A minibinder for a Panacea domain-containing protein

This site on a Panacea domain-containing protein from Hyphomicrobiales posed a problem of mixed chemistry. Aliphatic and tyrosine side chains lay alongside a glycine- and alanine-rich loop that offered little but backbone, with charged groups nearby. A binder had to cover the nonpolar surface without stranding polar groups away from water.

Target sequence: MTIRLDTAARFLCEQSGWSISNLQLQKLLYLAQVEHAARCNGAELVGDKFQAWDYGPVIPKLYGRLKMFGAGRVEDVFRDALTLKQESDSHESLATVWSDFGDVAPGELIEVTHWDRGGWAQRYEPGIRSIPIRQTDIIEEARNRSEYADEWRSVIAA

Starting binder, 63 residues long with three helices: MKRREDFTLKDAYKIAEEVWAEVKKEQPGLNREEKKEAMKKKVNELTDDPEIKEMIFKWIDFL

Modelled complex:
């Protein structure tokens, strides 16, 4: 079962001590969707669709809600979010992504999500906006991240 | 500023983020669209290269 988008978003912001930006949050959520697919046989973490923007994967309704923060830290606009169960697969997926990518600089998060074997790269076309990244693309990315780990781990090792 | 052939998307983001912070500090009363215009003005002062400017302006429009 999916969790609410605001529940996932608030969890990552809380893990950061509310220090991450809209850009970082979008990338971390995408990576969490990939992690959840790997962990849970292709299941969606959130039901919201990612799109392939120039800037990497984005959930448009979350972007619209957070764009008022610009490049600054996201503030708590998620006060009605349901609490994430700590013993759930959704919690484990989000916690793993925070552990692996939470300290990664924004530029490297952009590069990691632009990976040639990832779902964004499969869909992105310059000049065409709003192309969905399908869950089947994300499932394939999860497989590729396991098989070709050396290609992307070096981007975040620095 | 890096040369054009070495200038990357993440370089453009770093500049956009820095300019965003400067405009917020210097002109805190601007609305989002006014802030974008002020940011683009600062970028025009940093470089004349149209390809570098386009990359940075795309990030500004995202912010």
């Amino acid at each position: 079962m999916t969790i609410r988008l605001d529940t996932a978003a608030r969890f990552l912001c809380e893990q950061s001590g509310w220090s991450i930006s809209n850009l970082q949050l979008q990338k971390l959520l995408y990576l969490a969707q990939v992690e959840h697919a790997a962990r849970c046989n292709g299941a969606e973490l959130v039901g919201d669709k990612f799109q392939a923007w120039d800037y990497g994967p984005v959930i448009p309704k979350l972007y619209g809600r957070l764009k008022m923060f610009g490049a600054g830290r996201v503030e708590d606009v998620f006060r009605d979010a349901l609490t994430l169960k700590q013993e759930s697969d959704s919690h484990e997926s989000l916690a793993t992504v925070w552990s692996d990518f939470g300290d990664v600089a924004p530029g490297e998060l952009i590069e990691v999500t632009h990976w040639d074997r990832g779902g964004w790269a499969q869909r992105y076309e310059p000049g065409i906006r709003s192309i969905p990244i399908r869950q089947t693309d994300i499932i394939e990315e999860a497989r590729n991240r396991s098989e070709y780990a050396d290609e992307w781990r070096s981007v975040i090792a620095a | 500023m890096k040369r054009r052939e070495d200038f990357t998307l993440k370089d453009a983001y770093k500049i956009a983020e820095e300019v965003w912070a400067e405009v917020k500090k210097e002109q805190p009363g601007l609305n989002r669209e006014e802030k974008k215009e002020a940011m683009k003005k600062k970028v025009n002062e940093l470089t004349d290269d149209p390809e570098i400017k386009e990359m940075i302006f795309k990030w500004i429009d995202f912010l």

All structures and outcomes described here were predicted by computation, and none was measured in an experiment.

In the starting model, the binder's first helix set K10 against target G107, E108 and E111, Y13 against target L23, P106 and I110, and E17 and W20 against the target's G70–G72 loop. From the second helix, R32 reached target Y63 and K67. From the third, K58, W59 and F62 gathered around target Y55, with W59 also touching target L23 and I110. The binder's terminal L63 rested on target A71. Each trial applied one or more swaps to the current lead, meaning the best design up to that point.

Trial 1. L9K/L63I changed binder L9, which only grazed target D54, I110 and H114, and binder L63, which lay on target A71. Predicted binding was greatly reduced, and the starting design remained the current lead. The variant could not be placed reliably on the target, so its contacts were unknown. A charge near nonpolar target I110 or a differently branched terminal side chain could have been responsible.

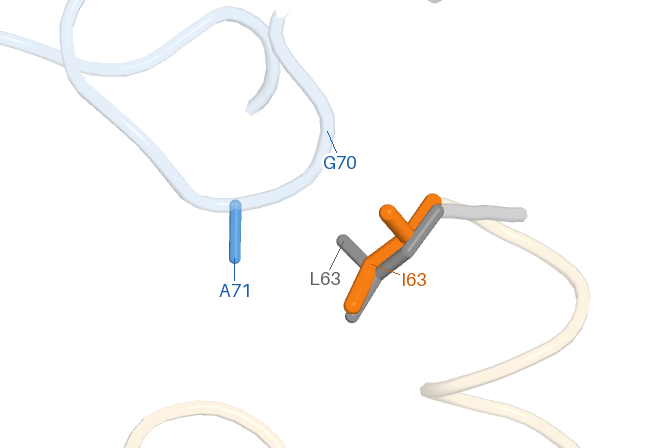
The binder swap L63I near target G70 and A71, with the old side chain in gray, the new one in orange and target residues in blue. Each close-up shows one of several predicted models, with close polar atoms joined by dashes; the text counts only contacts that most of the models share.

Trial 2. K24E reversed a charge on the binder's first helix, where the lysine had no lasting contact with the target. The calculation favored the swap, and the variant became the current lead. E24 also stayed clear of the target, although binder L9 now settled against target I110. The new charge may have altered the helix's electrostatics, but the contacts offered no direct explanation.

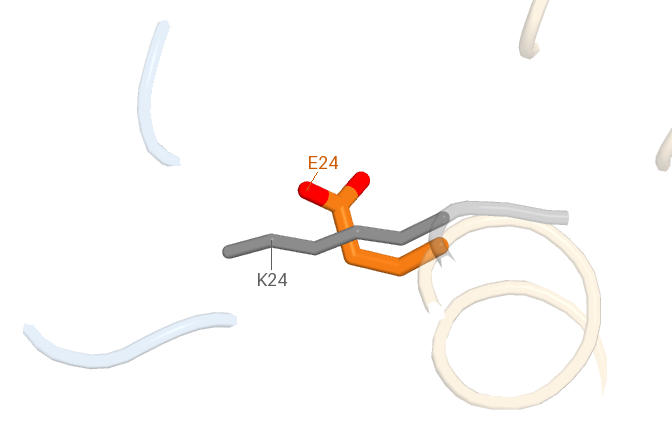
The binder swap K24E, with no target residue near enough to be drawn.

Trial 3. E22A/K35R altered the binder's first and second helices at positions that did not consistently touch the target. This variant outperformed the current lead in silico, and both swaps were carried forward. Neither new residue formed a steady contact, leaving the gain unexplained by the interface. Alanine's preference for helices might have helped, though its effect could not be separated from the arginine's.

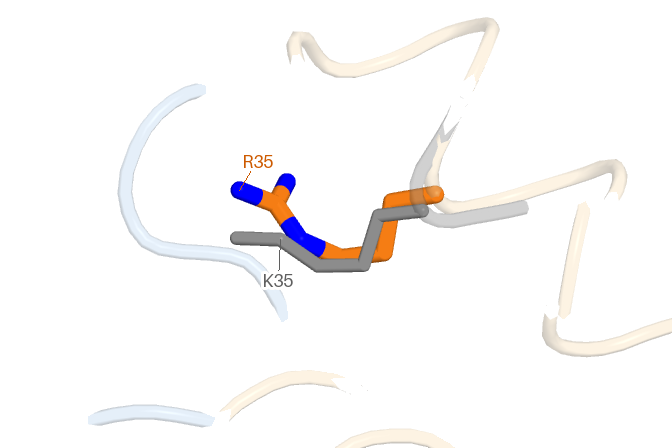
The binder swap K35R, with no target residue within drawing range.

Trial 4. L63F put an aromatic ring at the binder's terminus, where leucine had touched target A71. The variant was expected to be a weaker binder and was set aside. F63 reached target G70 as well as A71, so touching more of the target did not guarantee a better result. In these surroundings, the rigid ring may have fitted the loop less comfortably than leucine.

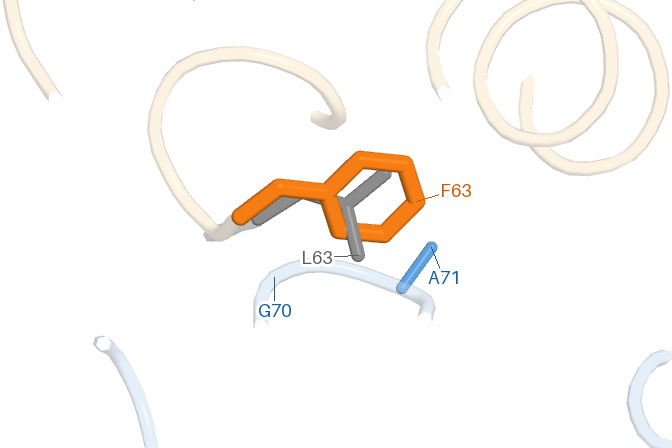
The binder swap L63F beside target G70 and A71.

Trial 5. L9D/Y13I/I60V/L63F changed both ends of the binder. L9 had touched target I110, Y13 had covered target L23, P106 and I110, and L63 had met target A71, while I60 had no regular partner on the target. Predicted binding was improved, and all four swaps entered the current lead. D9 and V60 made no steady target contact, I13 kept only target I110, and F63 now reached target L23 along with G70 and A71. Elsewhere, binder K58 gained a hydrogen bond to the backbone of target D54, binder E17 renewed its contact with target A71, and binder F62 lost target W53. Since L63F alone had been disfavored, context evidently mattered. Perhaps shrinking binder residue 13 let the terminal ring reach target L23, but no single swap could be credited.

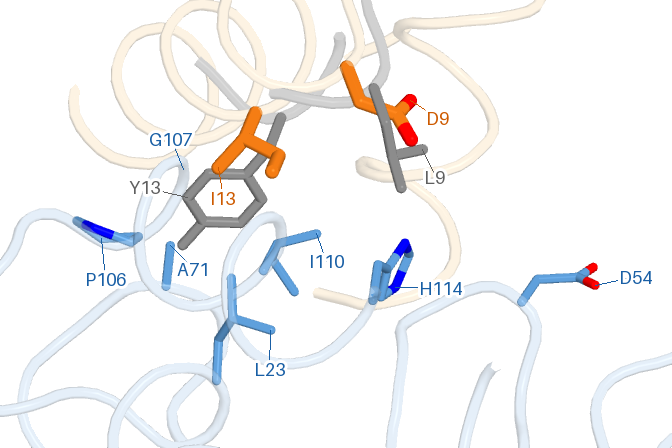
The binder swaps Y13I/L9D among target L23, D54, A71, P106, G107, I110 and H114.

Trial 6. I13Y/K14Q/A22S/R32S replaced binder I13, which touched target I110, and binder R32, which hydrogen-bonded to target Y63 and lay against target K67. Binder K14 and A22 had no steady target contacts. The combination was strongly disfavored by the calculation, and the current lead stood. No dependable bound arrangement emerged. Serine was probably too short to replace the arginine's hydrogen bond, and the restored tyrosine may have crowded binder F63, though neither effect was isolated.

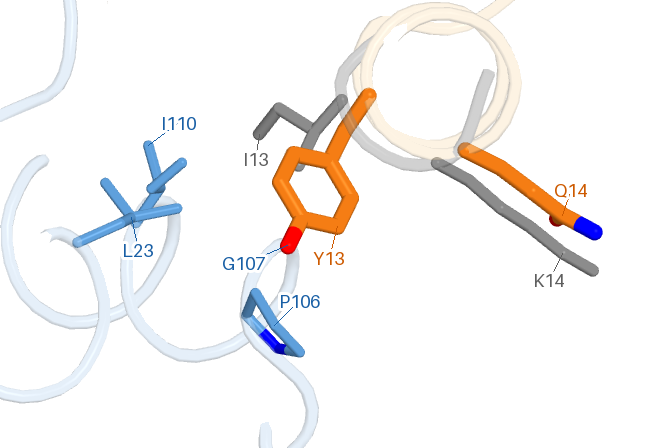
The binder swaps I13Y/K14Q with target L23, P106, G107 and I110.

Trial 7. F62V shrank a binder residue that nestled against target L23, Y55 and Y63 and made a backbone hydrogen bond to the last of these. The swap was predicted to destabilize the complex severely and was dropped. The model gave no trustworthy placement of the binder. This single change pointed to the importance of the ring: valine probably left much of the nonpolar patch uncovered, and its branching near the backbone also suits helices poorly.

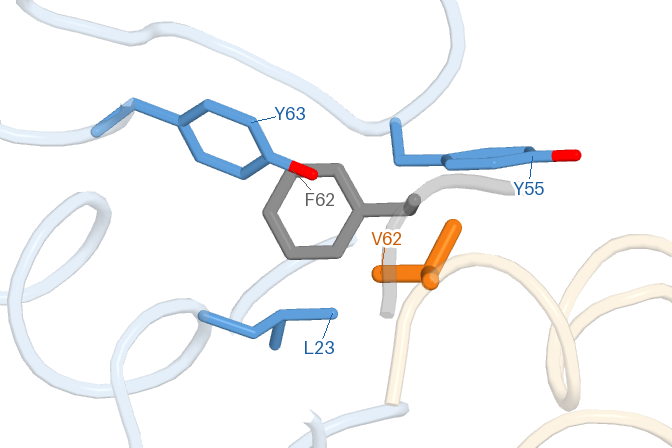
The binder swap F62V with target L23, Y55 and Y63.

Trial 8. R32I removed the binder arginine that hydrogen-bonded to target Y63 while lying close to the like-charged target K67. The variant underperformed by a wide margin in silico, leaving the current lead in place. Its contacts could not be assigned with confidence. Any relief from charge repulsion was apparently outweighed, plausibly because isoleucine had neither arginine's reach nor its side-chain hydrogen-bond donors.

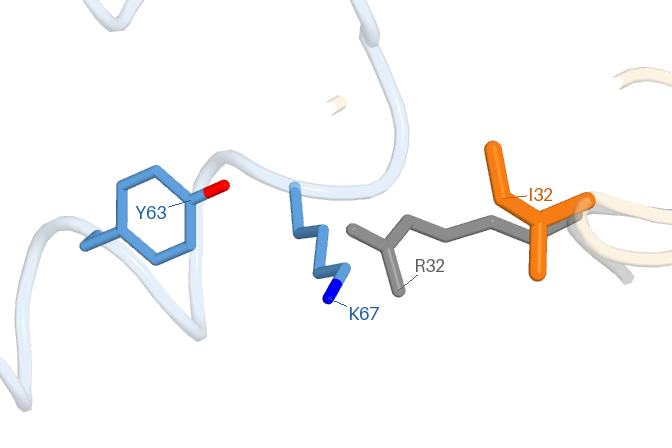
The binder swap R32I beside target Y63 and K67.

Trial 9. W20Y/R35K/F62D/F63V changed three binder aromatics along with R35, which had no steady target contact. W20 had lain along target G70–G72, F62 against target L23, Y55 and Y63, and F63 against target L23, G70 and A71. Predicted binding fell sharply, and the swaps were discarded. No reliable complex was obtained. Placing aspartate on a nonpolar patch was likely costly, because a carboxylate gives up water reluctantly, and the smaller residues at binder positions 20 and 63 may have added to the loss.

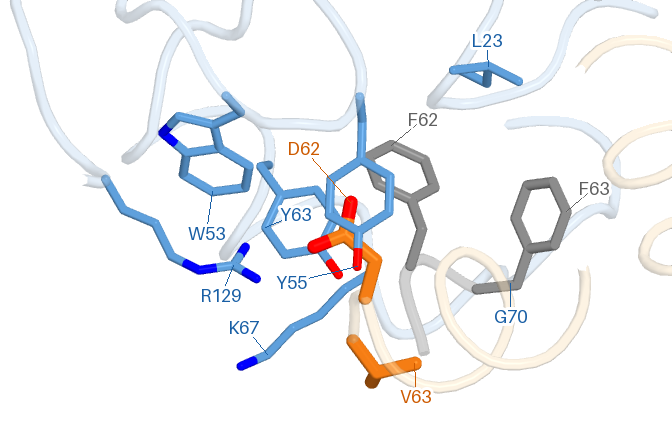
The binder swaps F62D/F63V, laid onto the earlier design's pose, with target residues including L23, Y55, Y63 and G70.

Trial 10. F62W enlarged the binder ring that sat among target L23, Y55 and Y63. The calculation disfavored it, so phenylalanine stayed. W62 kept those contacts and the backbone hydrogen bond and added target N22, while binder R35 gained a hydrogen bond to the backbone of target M68. However, binder I13 lost target I110, and binder K58 lost both its packing and its hydrogen bond with target D54. The larger ring seemed to fit only by shifting the binder away from other partners.

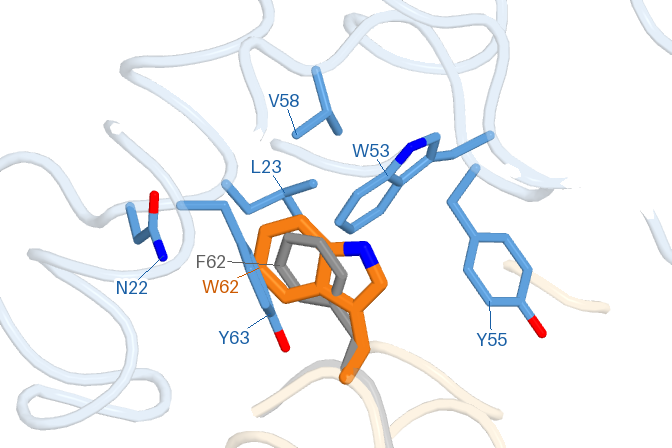
The binder swap F62W among target N22, L23, W53, Y55, V58 and Y63.

Trial 11. W20F/K58G/F62E/F63I replaced binder W20 and F63 on the target's G70–G72 loop, K58 at target D54 and Y55, and F62 at target L23, Y55 and Y63. The result was expected to be a far weaker binder and was not kept. Its position on the target was uncertain. Glutamate may have been hard to bury in place of a ring, while glycine removed a packing side chain and could have loosened the third helix.

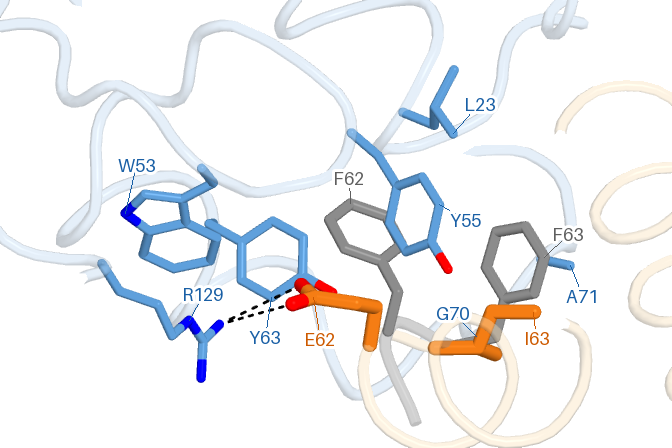
The binder swaps F62E/F63I with target residues including L23, Y55, Y63, G70 and A71.

Trial 12. I13L/F63I exchanged binder I13, on target I110, and binder F63, on target L23, G70 and A71, for other nonpolar residues. Predicted binding was greatly reduced, and the current lead was retained. L13 touched target L23 and P106 instead of I110, and I63 kept the loop but lost target L23. Binder F62 regained target W53, but binder R32 lost its hydrogen bond to target Y63, and binder K58 lost its hold on target D54. Side-chain shape appeared to matter even with nonpolar character preserved, perhaps because it set how the whole binder sat.

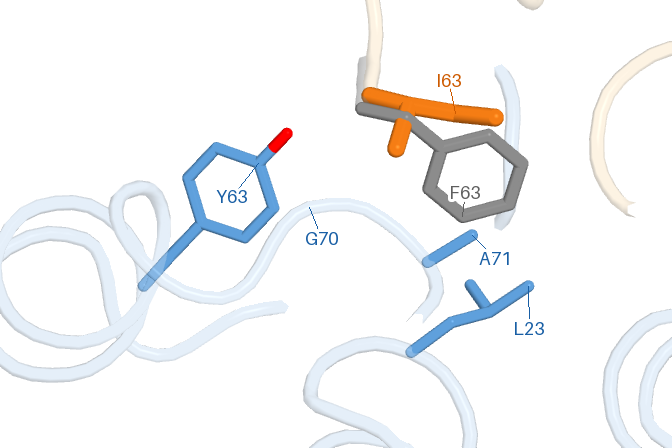
The binder swap F63I with target L23, Y63, G70 and A71.

Trial 13. E17Q/R32K/R35K/F63I changed binder E17 at target A71, R32 at target Y63 and K67, and F63 at target L23, G70 and A71, plus R35, which lacked a steady partner. The variant fell far short of the current lead in silico and was dropped. No convincing binding geometry was found. Lysine preserved the charge at binder position 32 but perhaps not arginine's hydrogen-bond geometry. F63I, shared with the preceding trial, was another possible cause.

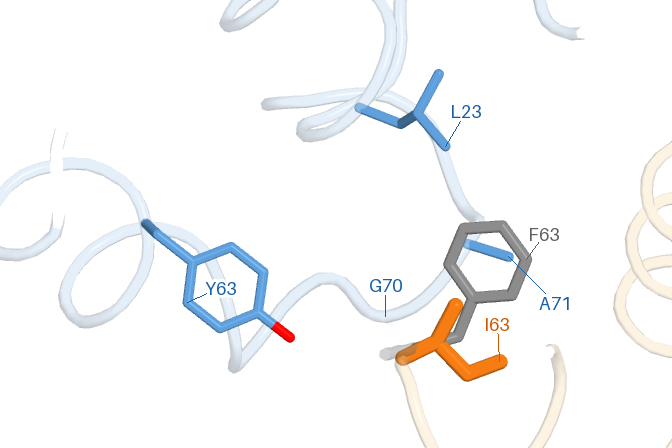
The binder swap F63I shown against target L23, Y63, G70 and A71.

Trial 14. E17R/R32H/F62L/F63M altered binder E17 on target A71, R32 on target Y63 and K67, and the two phenylalanines that shared target L23. These swaps were predicted to destabilize the complex greatly, and none was adopted. The new contacts could not be established. Leucine and methionine may have been poor substitutes for flat rings, although the shorter histidine or the charge reversal could also have contributed.

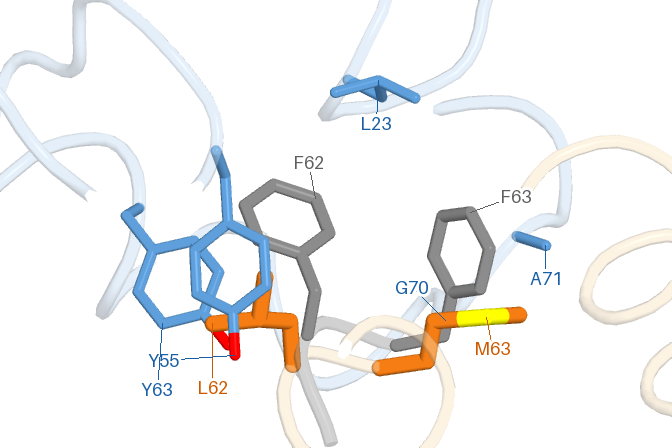
The binder swaps F62L/F63M, laid onto the earlier design's pose, with target L23, Y55, Y63, G70 and A71.

Trial 15. K10R/W20F/F62R/F63V changed binder K10, which touched target G107 and formed a salt bridge with target E108. It also replaced binder W20 on target G70–G72 and the phenylalanine pair around target L23. The calculation strongly disfavored the variant, and the current lead held. The model settled on no credible complex. K10R preserved charge, so lost aromatic surface and a charged residue at binder position 62 seemed the likelier causes.

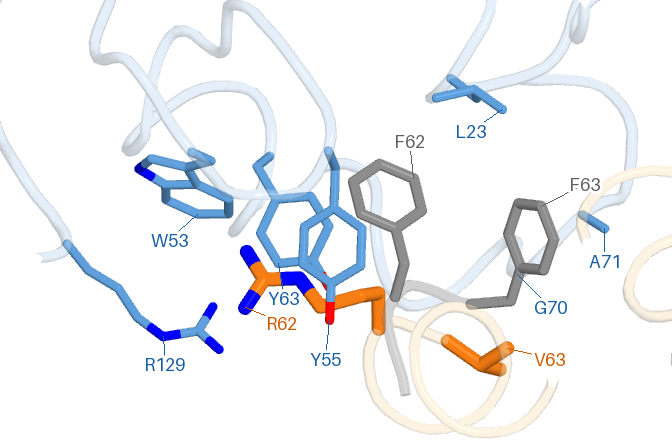
The binder swaps F62R/F63V, laid onto the earlier design's pose, with target residues including L23, Y55, Y63, G70 and A71.

Trial 16. K10P/F62Y replaced the binder lysine at target G107 and E108 and added a hydroxyl to the binder ring at target L23, Y55 and Y63. A much weaker binder was predicted, and neither swap was kept. The bound structure was too uncertain to interpret. Proline could not form the salt bridge and may have distorted the first helix, while the hydroxyl may have lacked a partner. Tyrosine's own effect remained unresolved.

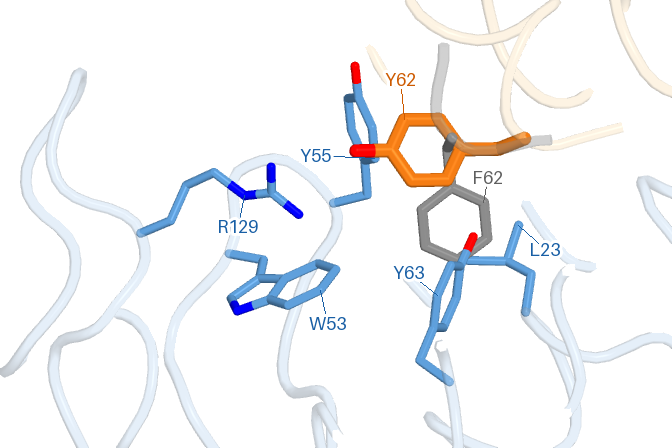
The binder swap F62Y with target L23, W53, Y55, Y63 and R129.

The best design overall came from trial 5 and carried L9D/Y13I/E22A/K24E/K35R/I60V/L63F. Its predicted binding was greatly improved over the start, and its interface was modelled with confidence.

Final sequence: MKRREDFTDKDAIKIAEEVWAAVEKEQPGLNREERKEAMKKKVNELTDDPEIKEMIFKWVDFF

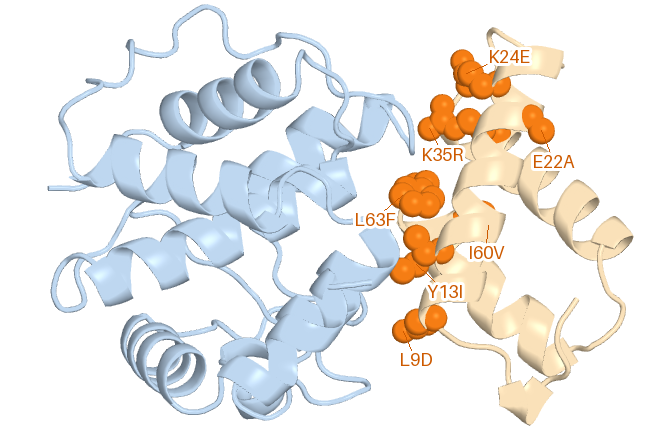
The whole final complex, with the target in pale blue, the binder in pale orange and the side chains that differ from the start as orange spheres.

For this target, the predictions favored a cluster of binder aromatics, W59, F62 and F63, around target L23. Position 62 did best with phenylalanine: tryptophan was disfavored, valine much more so, and every combination that changed it fared badly. Phenylalanine at binder position 63 was favored only in a combination that included the smaller I13, which rested on target I110, so those positions were best considered together. At binder position 32, the calculation preferred a long hydrogen-bonding arginine reaching target Y63, despite the nearby positive charge.

The favored interface also kept binder W20 along target G70–G72, E17 on target A71, K10 paired with target E108, and K58 bonded to the backbone of target D54. None of these was changed alone, and binder W59 was never varied, so their individual importance was less certain. Swaps away from the interface also improved predicted binding. The predictions argued against shrinking or charging the aromatic cluster, shortening binder R32, and treating nonpolar side chains of different shapes as interchangeable.